# Shaping a minibinder against a DUF937 domain

The starting design is an 86-residue minibinder that lays its third helix along a largely hydrophobic, helical surface of its target, a DUF937 domain-containing protein from a Chloroflexota bacterium. Its first two helices add contacts alongside.

Target: MFPFDQNNPQMYEQYAQAYQSGDHSGLDHNQLLDHVTQFMQYAPPGMQSGVLQQVFAQMGPQQRATFAQQAPAEYPMNGNDPQQMAQSFQQMGQQRPDLLGQLLGPGGLMSSPMAKMALTSIAGLAAGQMLQRR

Starting design: SEEEEDDFLQRLSDANNRLVEANARGGGENDPEFVRAKEELKALDKELEEKIKAGKKFSPRFKSEMKIEAILLFLNLILILVRASQ

This is the structural model for those sequences.
């Protein structure tokens, strides 16, 4: 179930503030994982791609070009176009909702402070878009 | 220090890039460069954890750039899992 469908502005503000400050110390990893997983699975596709566009736009041009090199042929990515990259990645993510748990969950490939930073960044950007829609 | 932060960020960026380039070659765990990049990322993550446990403060620039690299690693690993499933 998507956790931000209620009028809970305190949670949205907490995630947005943690993202902007870089201070994740008050955030629970399992709660973050649960909320990001729900966002990636159930949020409207436009909102999903909007968050990803902000992510890709923050990258340098070489970072986007390098990332795009590994894109599968079914989901081609243009490193010069963050919006196109976001749309392709969002479509690919819809095909594999199981991957987030493999990556960030208990015993996953990414399970430490960098995982918390990534989760907080996604949660904060998503919360920011929800606060703007109010 | 600023020099320590820059060194950490450069090592992280380099490891992320090497992981991506090795993934593009398709050898996976059979590619020594892929394995080495993964191990460096794990070592960097452990170094960061130890600095946080020690109460080390980080500059705003370091926090900003770390967010970008952490998100990039997250997205890279998703693509690695996608390619491995094909």
């Amino acid at each position: 179930m998507f956790p931000f469908d209620q009028n809970n502005p305190q949670m949205y503000e907490q995630y947005a503030q943690a993202y902007q400050s870089g201070d994740h110390s008050g955030l629970d990893h399992n709660q973050l994982l649960d909320h990001v997983t729900q966002f990636m699975q159930y949020a409207p596709p436009g909102m999903q791609s909007g968050v990803l566009q902000q992510v890709f736009a923050q990258m340098g041009p070489q970072q986007r070009a390098t990332f795009a090199q590994q894109a599968p042929a079914e989901y081609p990515m243009n490193g010069n176009d963050p919006q196109q990259m976001a749309q392709s990645f969002q479509q690919m993510g819809q095909q594999r909702p199981d991957l987030l748990g493999q990556l960030l969950g208990p015993g996953g490939l990414m399970s430490s402070p960098m995982a918390k930073m990534a989760l907080t960044s996604i949660a904060g950007l998503a919360a920011g878009q929800m606060l703007q829609r109010r | 220090s600023e020099e320590e932060e820059d060194d950490f960020l450069q090592r992280l960026s380099d490891a992320n890039n090497r992981l991506v380039e090795a993934n593009a070659r398709g050898g996976g765990e059979n590619d020594p460069e892929f394995v080495r990049a993964k191990e460096e990322l794990k070592a960097l993550d452990k170094e960061l954890e130890e600095k946080i446990k020690a109460g080390k403060k980080f500059s705003p620039r370091f926090k900003s750039e770390m967010k970008i690299e952490a998100i990039l690693l997250f997205l890279n690993l998703i693509l690695i899992l996608v390619r491995a499933s094909q």

Every structure and binding effect described here is a computed prediction rather than a measurement. Each design makes one substitution in the current lead, initially the starting design, and is compared with it.

## 1. E69D

Problem: Binder Glu69, in helix 3, hydrogen-bonds to target Gln63. Can a shorter acid do the job?

Solution: Predicted binding is sharply reduced, and the binder cannot be placed reliably. Aspartate keeps the charge but may not reach Gln63.

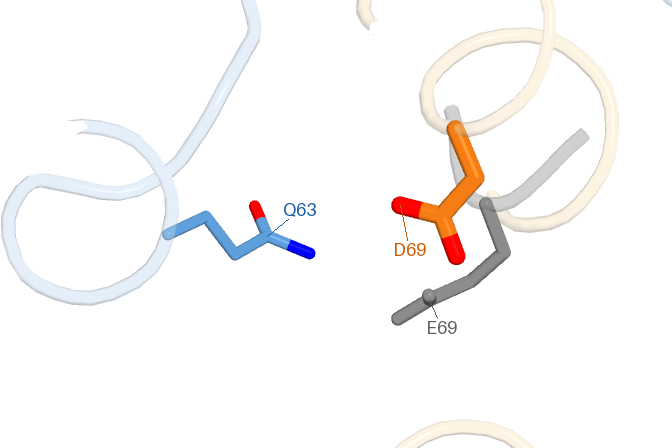
E69D near target Gln63, overlaid on the earlier pose, with the old side chain gray, the new orange and target residues blue. Here and below, any dashes link polar atoms that lie close in one sampled model; the text counts only contacts that most of the models share.

## 2. L73A

Problem: Binder Leu73, in helix 3, only grazes target Met114. What happens when it shrinks to alanine?

Solution: This is expected to hurt binding badly, leaving the pose uncertain. So faint a contact does not explain that; leucine may support the binder's own fold.

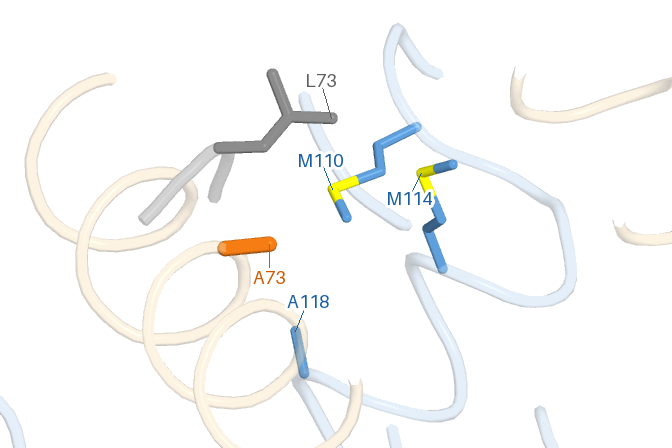
L73A near target Met110, Met114 and Ala118, overlaid on the earlier pose.

## 3. F8I

Problem: Binder Phe8, in helix 1, rests against target Met114. How does isoleucine compare?

Solution: Predicted binding is essentially unchanged. Ile8 makes no lasting target contact, but binder Leu73 now meets Met114, so the ring seems dispensable.

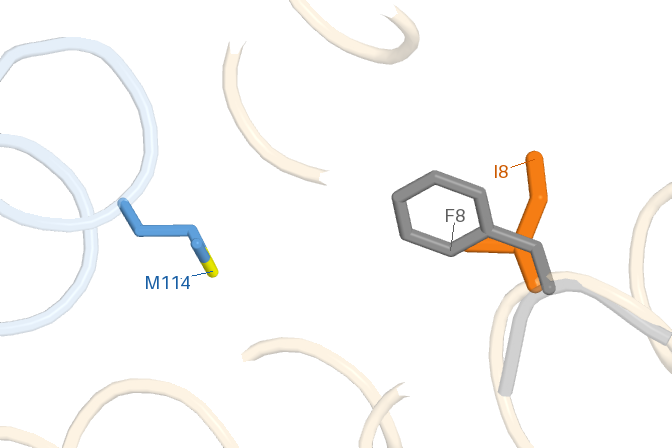
F8I beside target Met114.

## 4. L75R

Problem: Binder Leu75, in helix 3, nestles among target Phe56, Phe67 and Phe89. What does arginine do there?

Solution: It is predicted to weaken binding greatly, and no dependable pose emerges. Burying a charge in this oily pocket is probably costly.

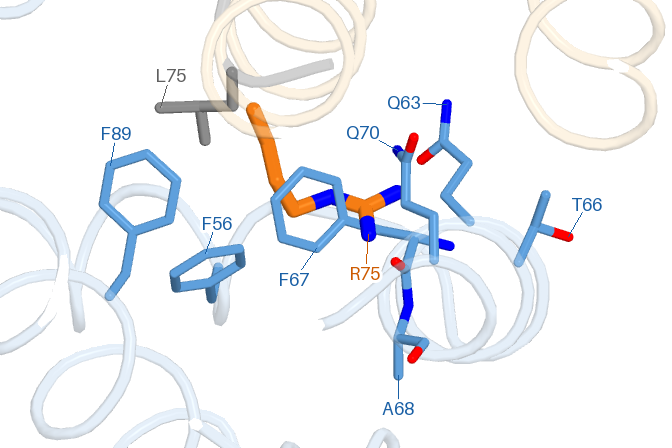
L75R near target Phe56, Phe67 and Phe89, overlaid on the earlier pose.

## 5. N76I

Problem: Binder Asn76, in helix 3, hydrogen-bonds to target Gln70. How does a hydrophobic replacement fare?

Solution: Predicted binding is greatly reduced, with the binder's placement in doubt. Isoleucine's side chain cannot form hydrogen bonds, which likely matters here.

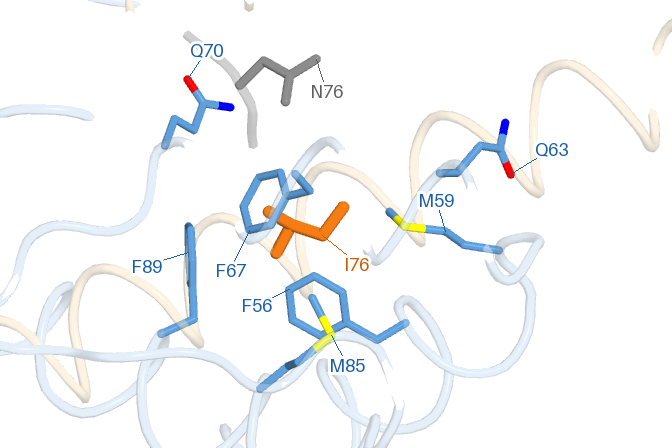
N76I near target Gln63, Phe67 and Gln70, overlaid on the earlier pose.

## 6. I71L

Problem: Binder Ile71, in helix 3, touches target Val55 and Ser121. Does moving its branch point matter?

Solution: Predicted binding is improved, and this design becomes the current lead. Leu71 keeps those contacts and adds target Ala118 and Ile122. Branching farther from the backbone probably fits the pocket better, and leucine also favors helices.

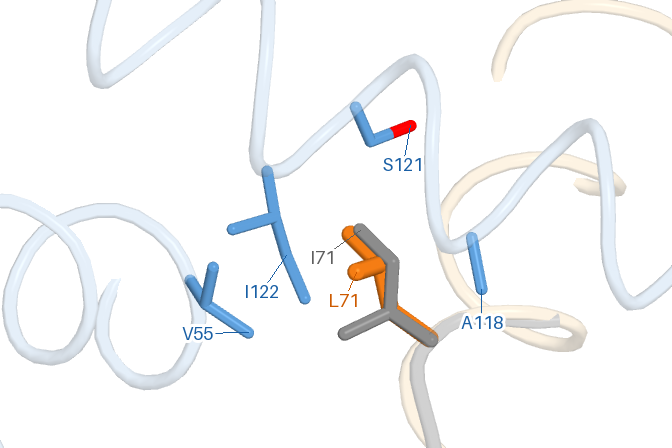
I71L among target Val55, Ala118, Ser121 and Ile122.

## 7. L72I

Problem: Next door, binder Leu72 lies against target Met59, Gln63 and Phe67. What does the reverse swap bring?

Solution: It is expected to hurt binding. Ile72 retains only Met59, and binder Leu79 loses target Phe89. Bulk near the backbone apparently cannot replace leucine's reach.

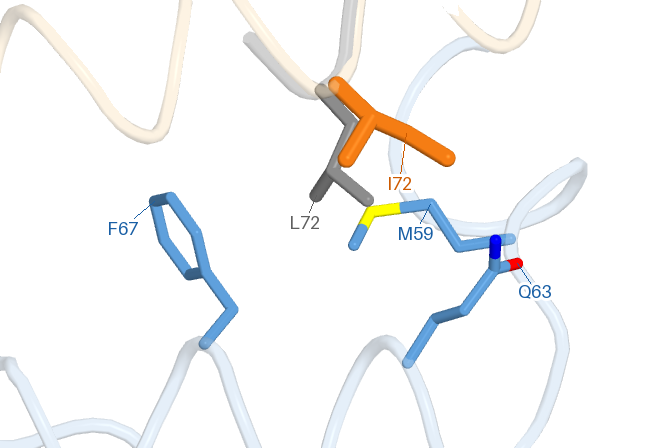
L72I beside target Met59, Gln63 and Phe67.

## 8. V20A

Problem: Binder Val20, in helix 1, contacts target Thr66 and Gln70. What follows from trimming it?

Solution: The substitution is predicted to strengthen binding and joins I71L in the current lead. Ala20 gives up Thr66 but keeps Gln70, against which binder Asn23 and Ala24 now also settle. The smaller side chain may let helix 1 sit closer.

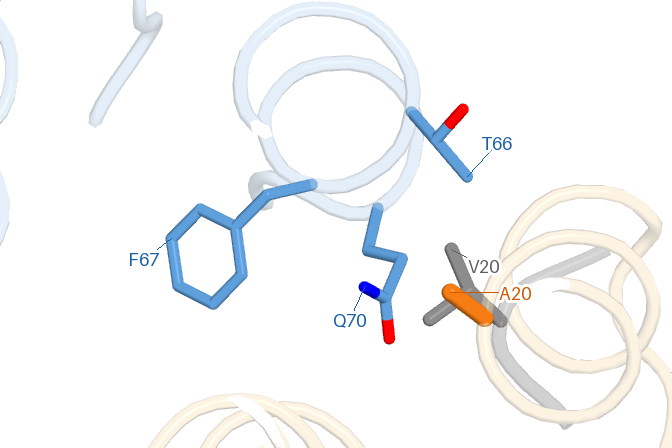
V20A beside target Thr66, Phe67 and Gln70.

## 9. L75V

Problem: Binder Leu75 occupies the pocket of target Phe56, Phe67 and Phe89. Will a smaller hydrophobic residue serve?

Solution: Predicted binding is strongly reduced. Val75 still touches those rings, but binder Glu69 loses its hydrogen bond to target Gln63, and binder Ala70 and Leu71 shed contacts. Together with L75R, this suggests the pocket needs both leucine's shape and its nonpolar character.

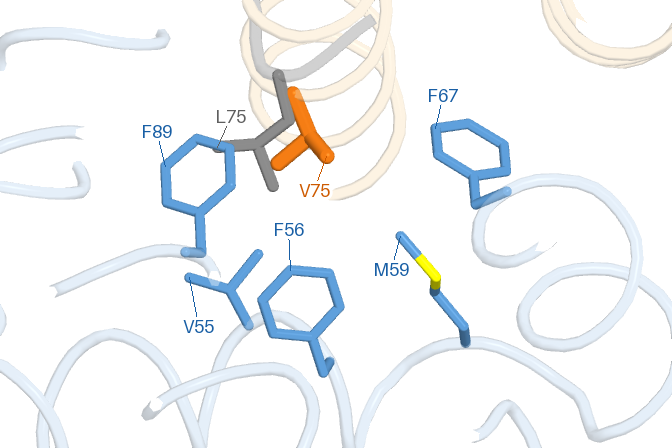
L75V among target Phe56, Phe67 and Phe89.

## 10. I78V

Problem: Binder Ile78, in helix 3, meets target Phe89, Leu99 and Leu103. What is one methyl group worth?

Solution: Predicted binding stays about level. Val78 lets go of Leu99 but holds the others, suggesting that the methyl contributes little.

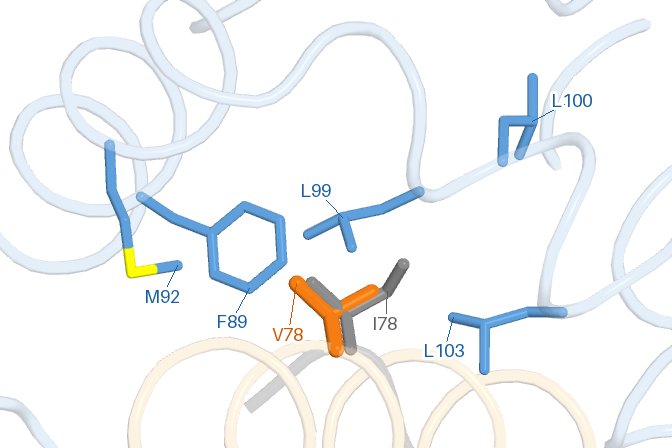
I78V among target Phe89, Leu99 and Leu103.

## 11. V82N

Problem: Binder Val82, late in helix 3, touches target Pro72 and Met92. How is a polar amide received?

Solution: There is little change in predicted binding. Asn82 keeps only Met92; this position may be exposed enough to accept a polar group.

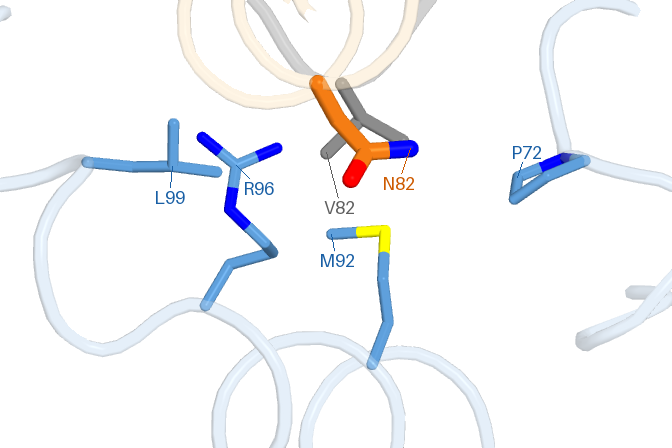
V82N near target Pro72 and Met92.

## 12. L71H

Problem: Binder Leu71 sits among target Val55, Ala118, Ser121 and Ile122. What does histidine offer this mixed surface?

Solution: It is predicted to weaken binding severely. His71 gains a hydrogen bond to Ser121 but loses Ile122, while binder Phe74 loses target Leu100. The new bond probably cannot repay burying a polar ring where leucine fits.

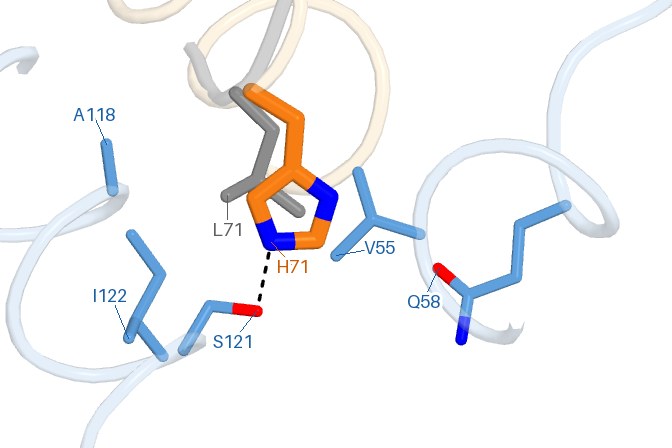
L71H among target Val55, Ala118, Ser121 and Ile122.

## 13. K38E

Problem: Binder Lys38, in helix 2, has no persistent target contact. Does reversing its charge matter?

Solution: Predicted binding is about the same. Glu38 also stays clear of the target, so the charge seems unimportant.

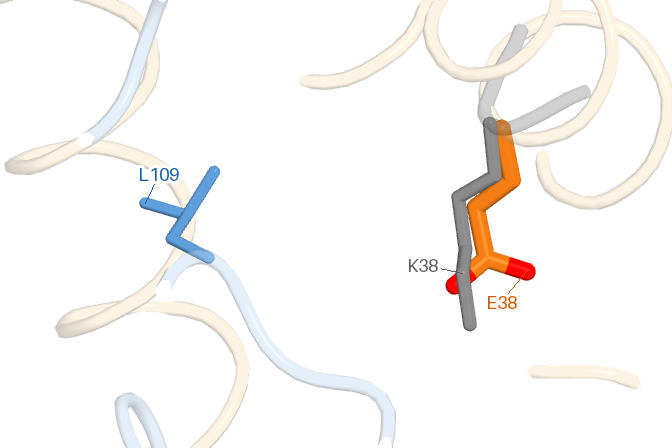
K38E with target Leu109.

## 14. K38L

Problem: What if the same unengaged binder Lys38 becomes hydrophobic?

Solution: Predicted binding is effectively unchanged. Leu38 finds no lasting partner either, probably because it lies outside the interface.

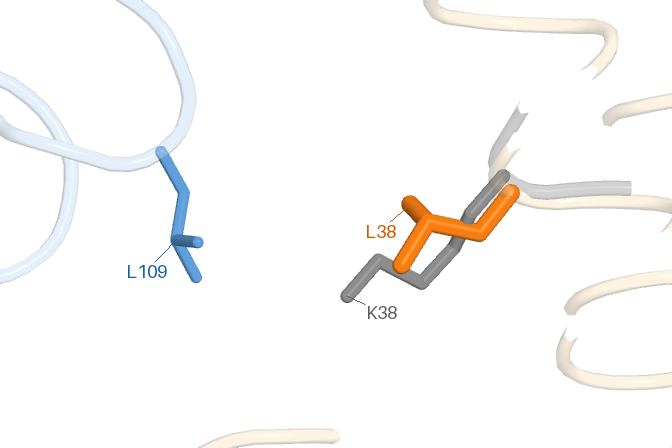
K38L with target Leu109.

## 15. Q86F

Problem: Gln86, the binder's last residue, brushes target Pro72 and Glu74. What does an aromatic ring do here?

Solution: It is expected to hurt binding. Phe86 leans on both residues, but binder Ile78 loses target Leu99. A ring beside an acidic loop may gain too little to offset that disturbance.

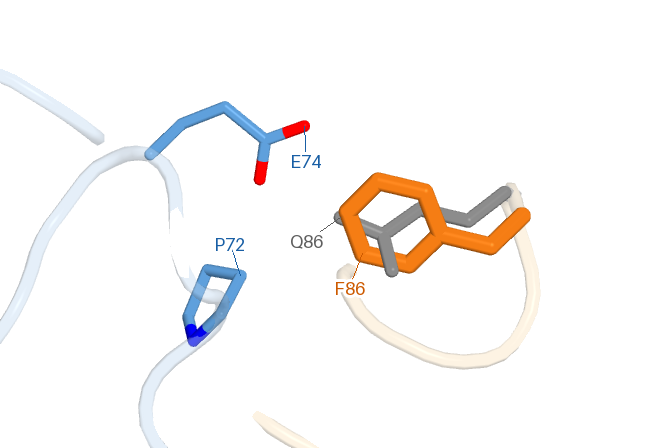
Q86F beside target Pro72 and Glu74.

## 16. I78F

Problem: Binder Ile78 faces target Phe89, Leu99 and Leu103. How does a larger side chain fare?

Solution: Predicted binding is improved, so I78F enters the current lead. Phe78 keeps those partners and reaches target Met92, Gly93 and Leu100, although binder Phe74 cedes Leu100, and binder Phe8 and Leu48 lose target Met114. The ring likely fills space that isoleucine and valine both leave empty.

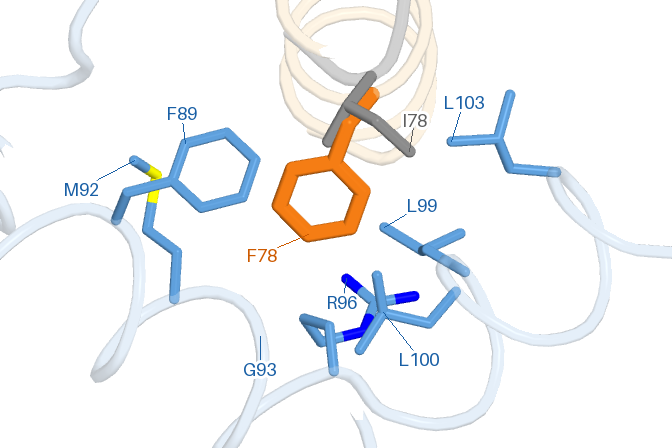
I78F among target Phe89, Met92, Gly93, Leu99, Leu100 and Leu103.

## 17. K67R

Problem: Binder Lys67, in helix 3, lies against target Tyr19 and hydrogen-bonds to its backbone. Does arginine behave differently?

Solution: Predicted binding hardly moves. Arg67 makes the same contacts, so either long, basic side chain appears to serve.

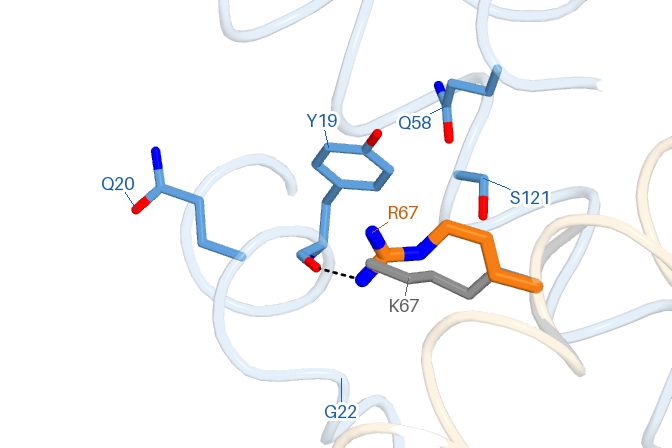
K67R beside target Tyr19.

## 18. N76F

Problem: Binder Asn76 hydrogen-bonds to target Gln70. What happens with phenylalanine in its place?

Solution: Predicted binding is heavily reduced. The pose shifts, Phe76 has no stable target contact, and binder Ala20 and Ala24 lose Gln70. As with N76I, removing the amide probably removes an anchor.

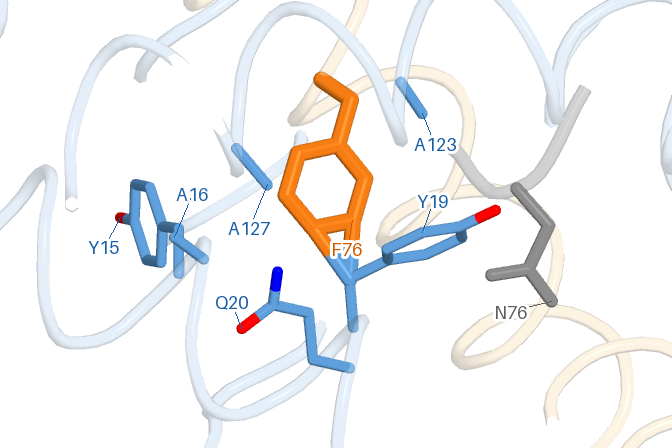
N76F with target Tyr15, Tyr19 and Gln20, the old binder overlaid on the new pose.

## The resulting design

The best design overall carries V20A/I71L/I78F. Its predicted binding is greatly improved over the start, and its interface is modelled with confidence.

Final design: SEEEEDDFLQRLSDANNRLAEANARGGGENDPEFVRAKEELKALDKELEEKIKAGKKFSPRFKSEMKIEALLLFLNLFLILVRASQ

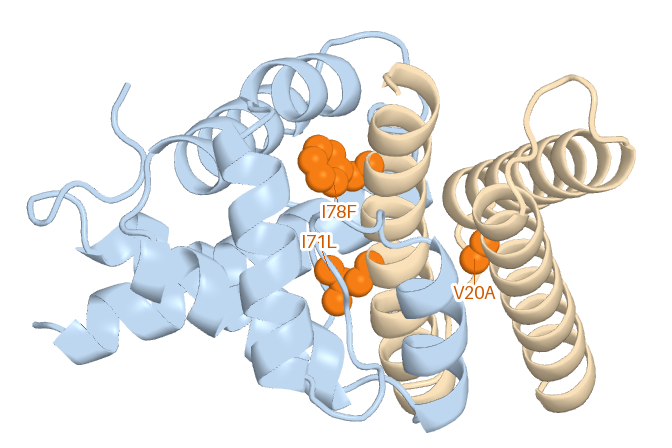
The final complex, with the target pale blue, the binder pale orange and the substituted side chains as orange spheres.

## What this target wants

The predictions favor a hydrophobic face on binder helix 3, shaped to each pocket. Leucine suits position 71 near target Val55 and Ile122, position 72 near target Met59, and position 75 among the target's phenylalanines. Position 78 does best with phenylalanine, which spans the hollow between target Phe89 and Leu103. Binder Phe74, Leu77 and Leu79 extend this face, though they go untested.

Beside it, the predictions favor keeping binder Glu69 and Asn76 as hydrogen-bond partners for target Gln63 and Gln70, retaining binder Leu73, and placing a small residue at binder position 20. Binder positions 8, 38, 67 and 82 tolerate the substitutions tried.

The changes predicted to hurt are polar or charged groups at binder positions 71 and 75, branching next to the backbone at 71, 72 and 75, shortening at 69 or 73, hydrophobic residues at 76, and phenylalanine at the binder's C-terminus.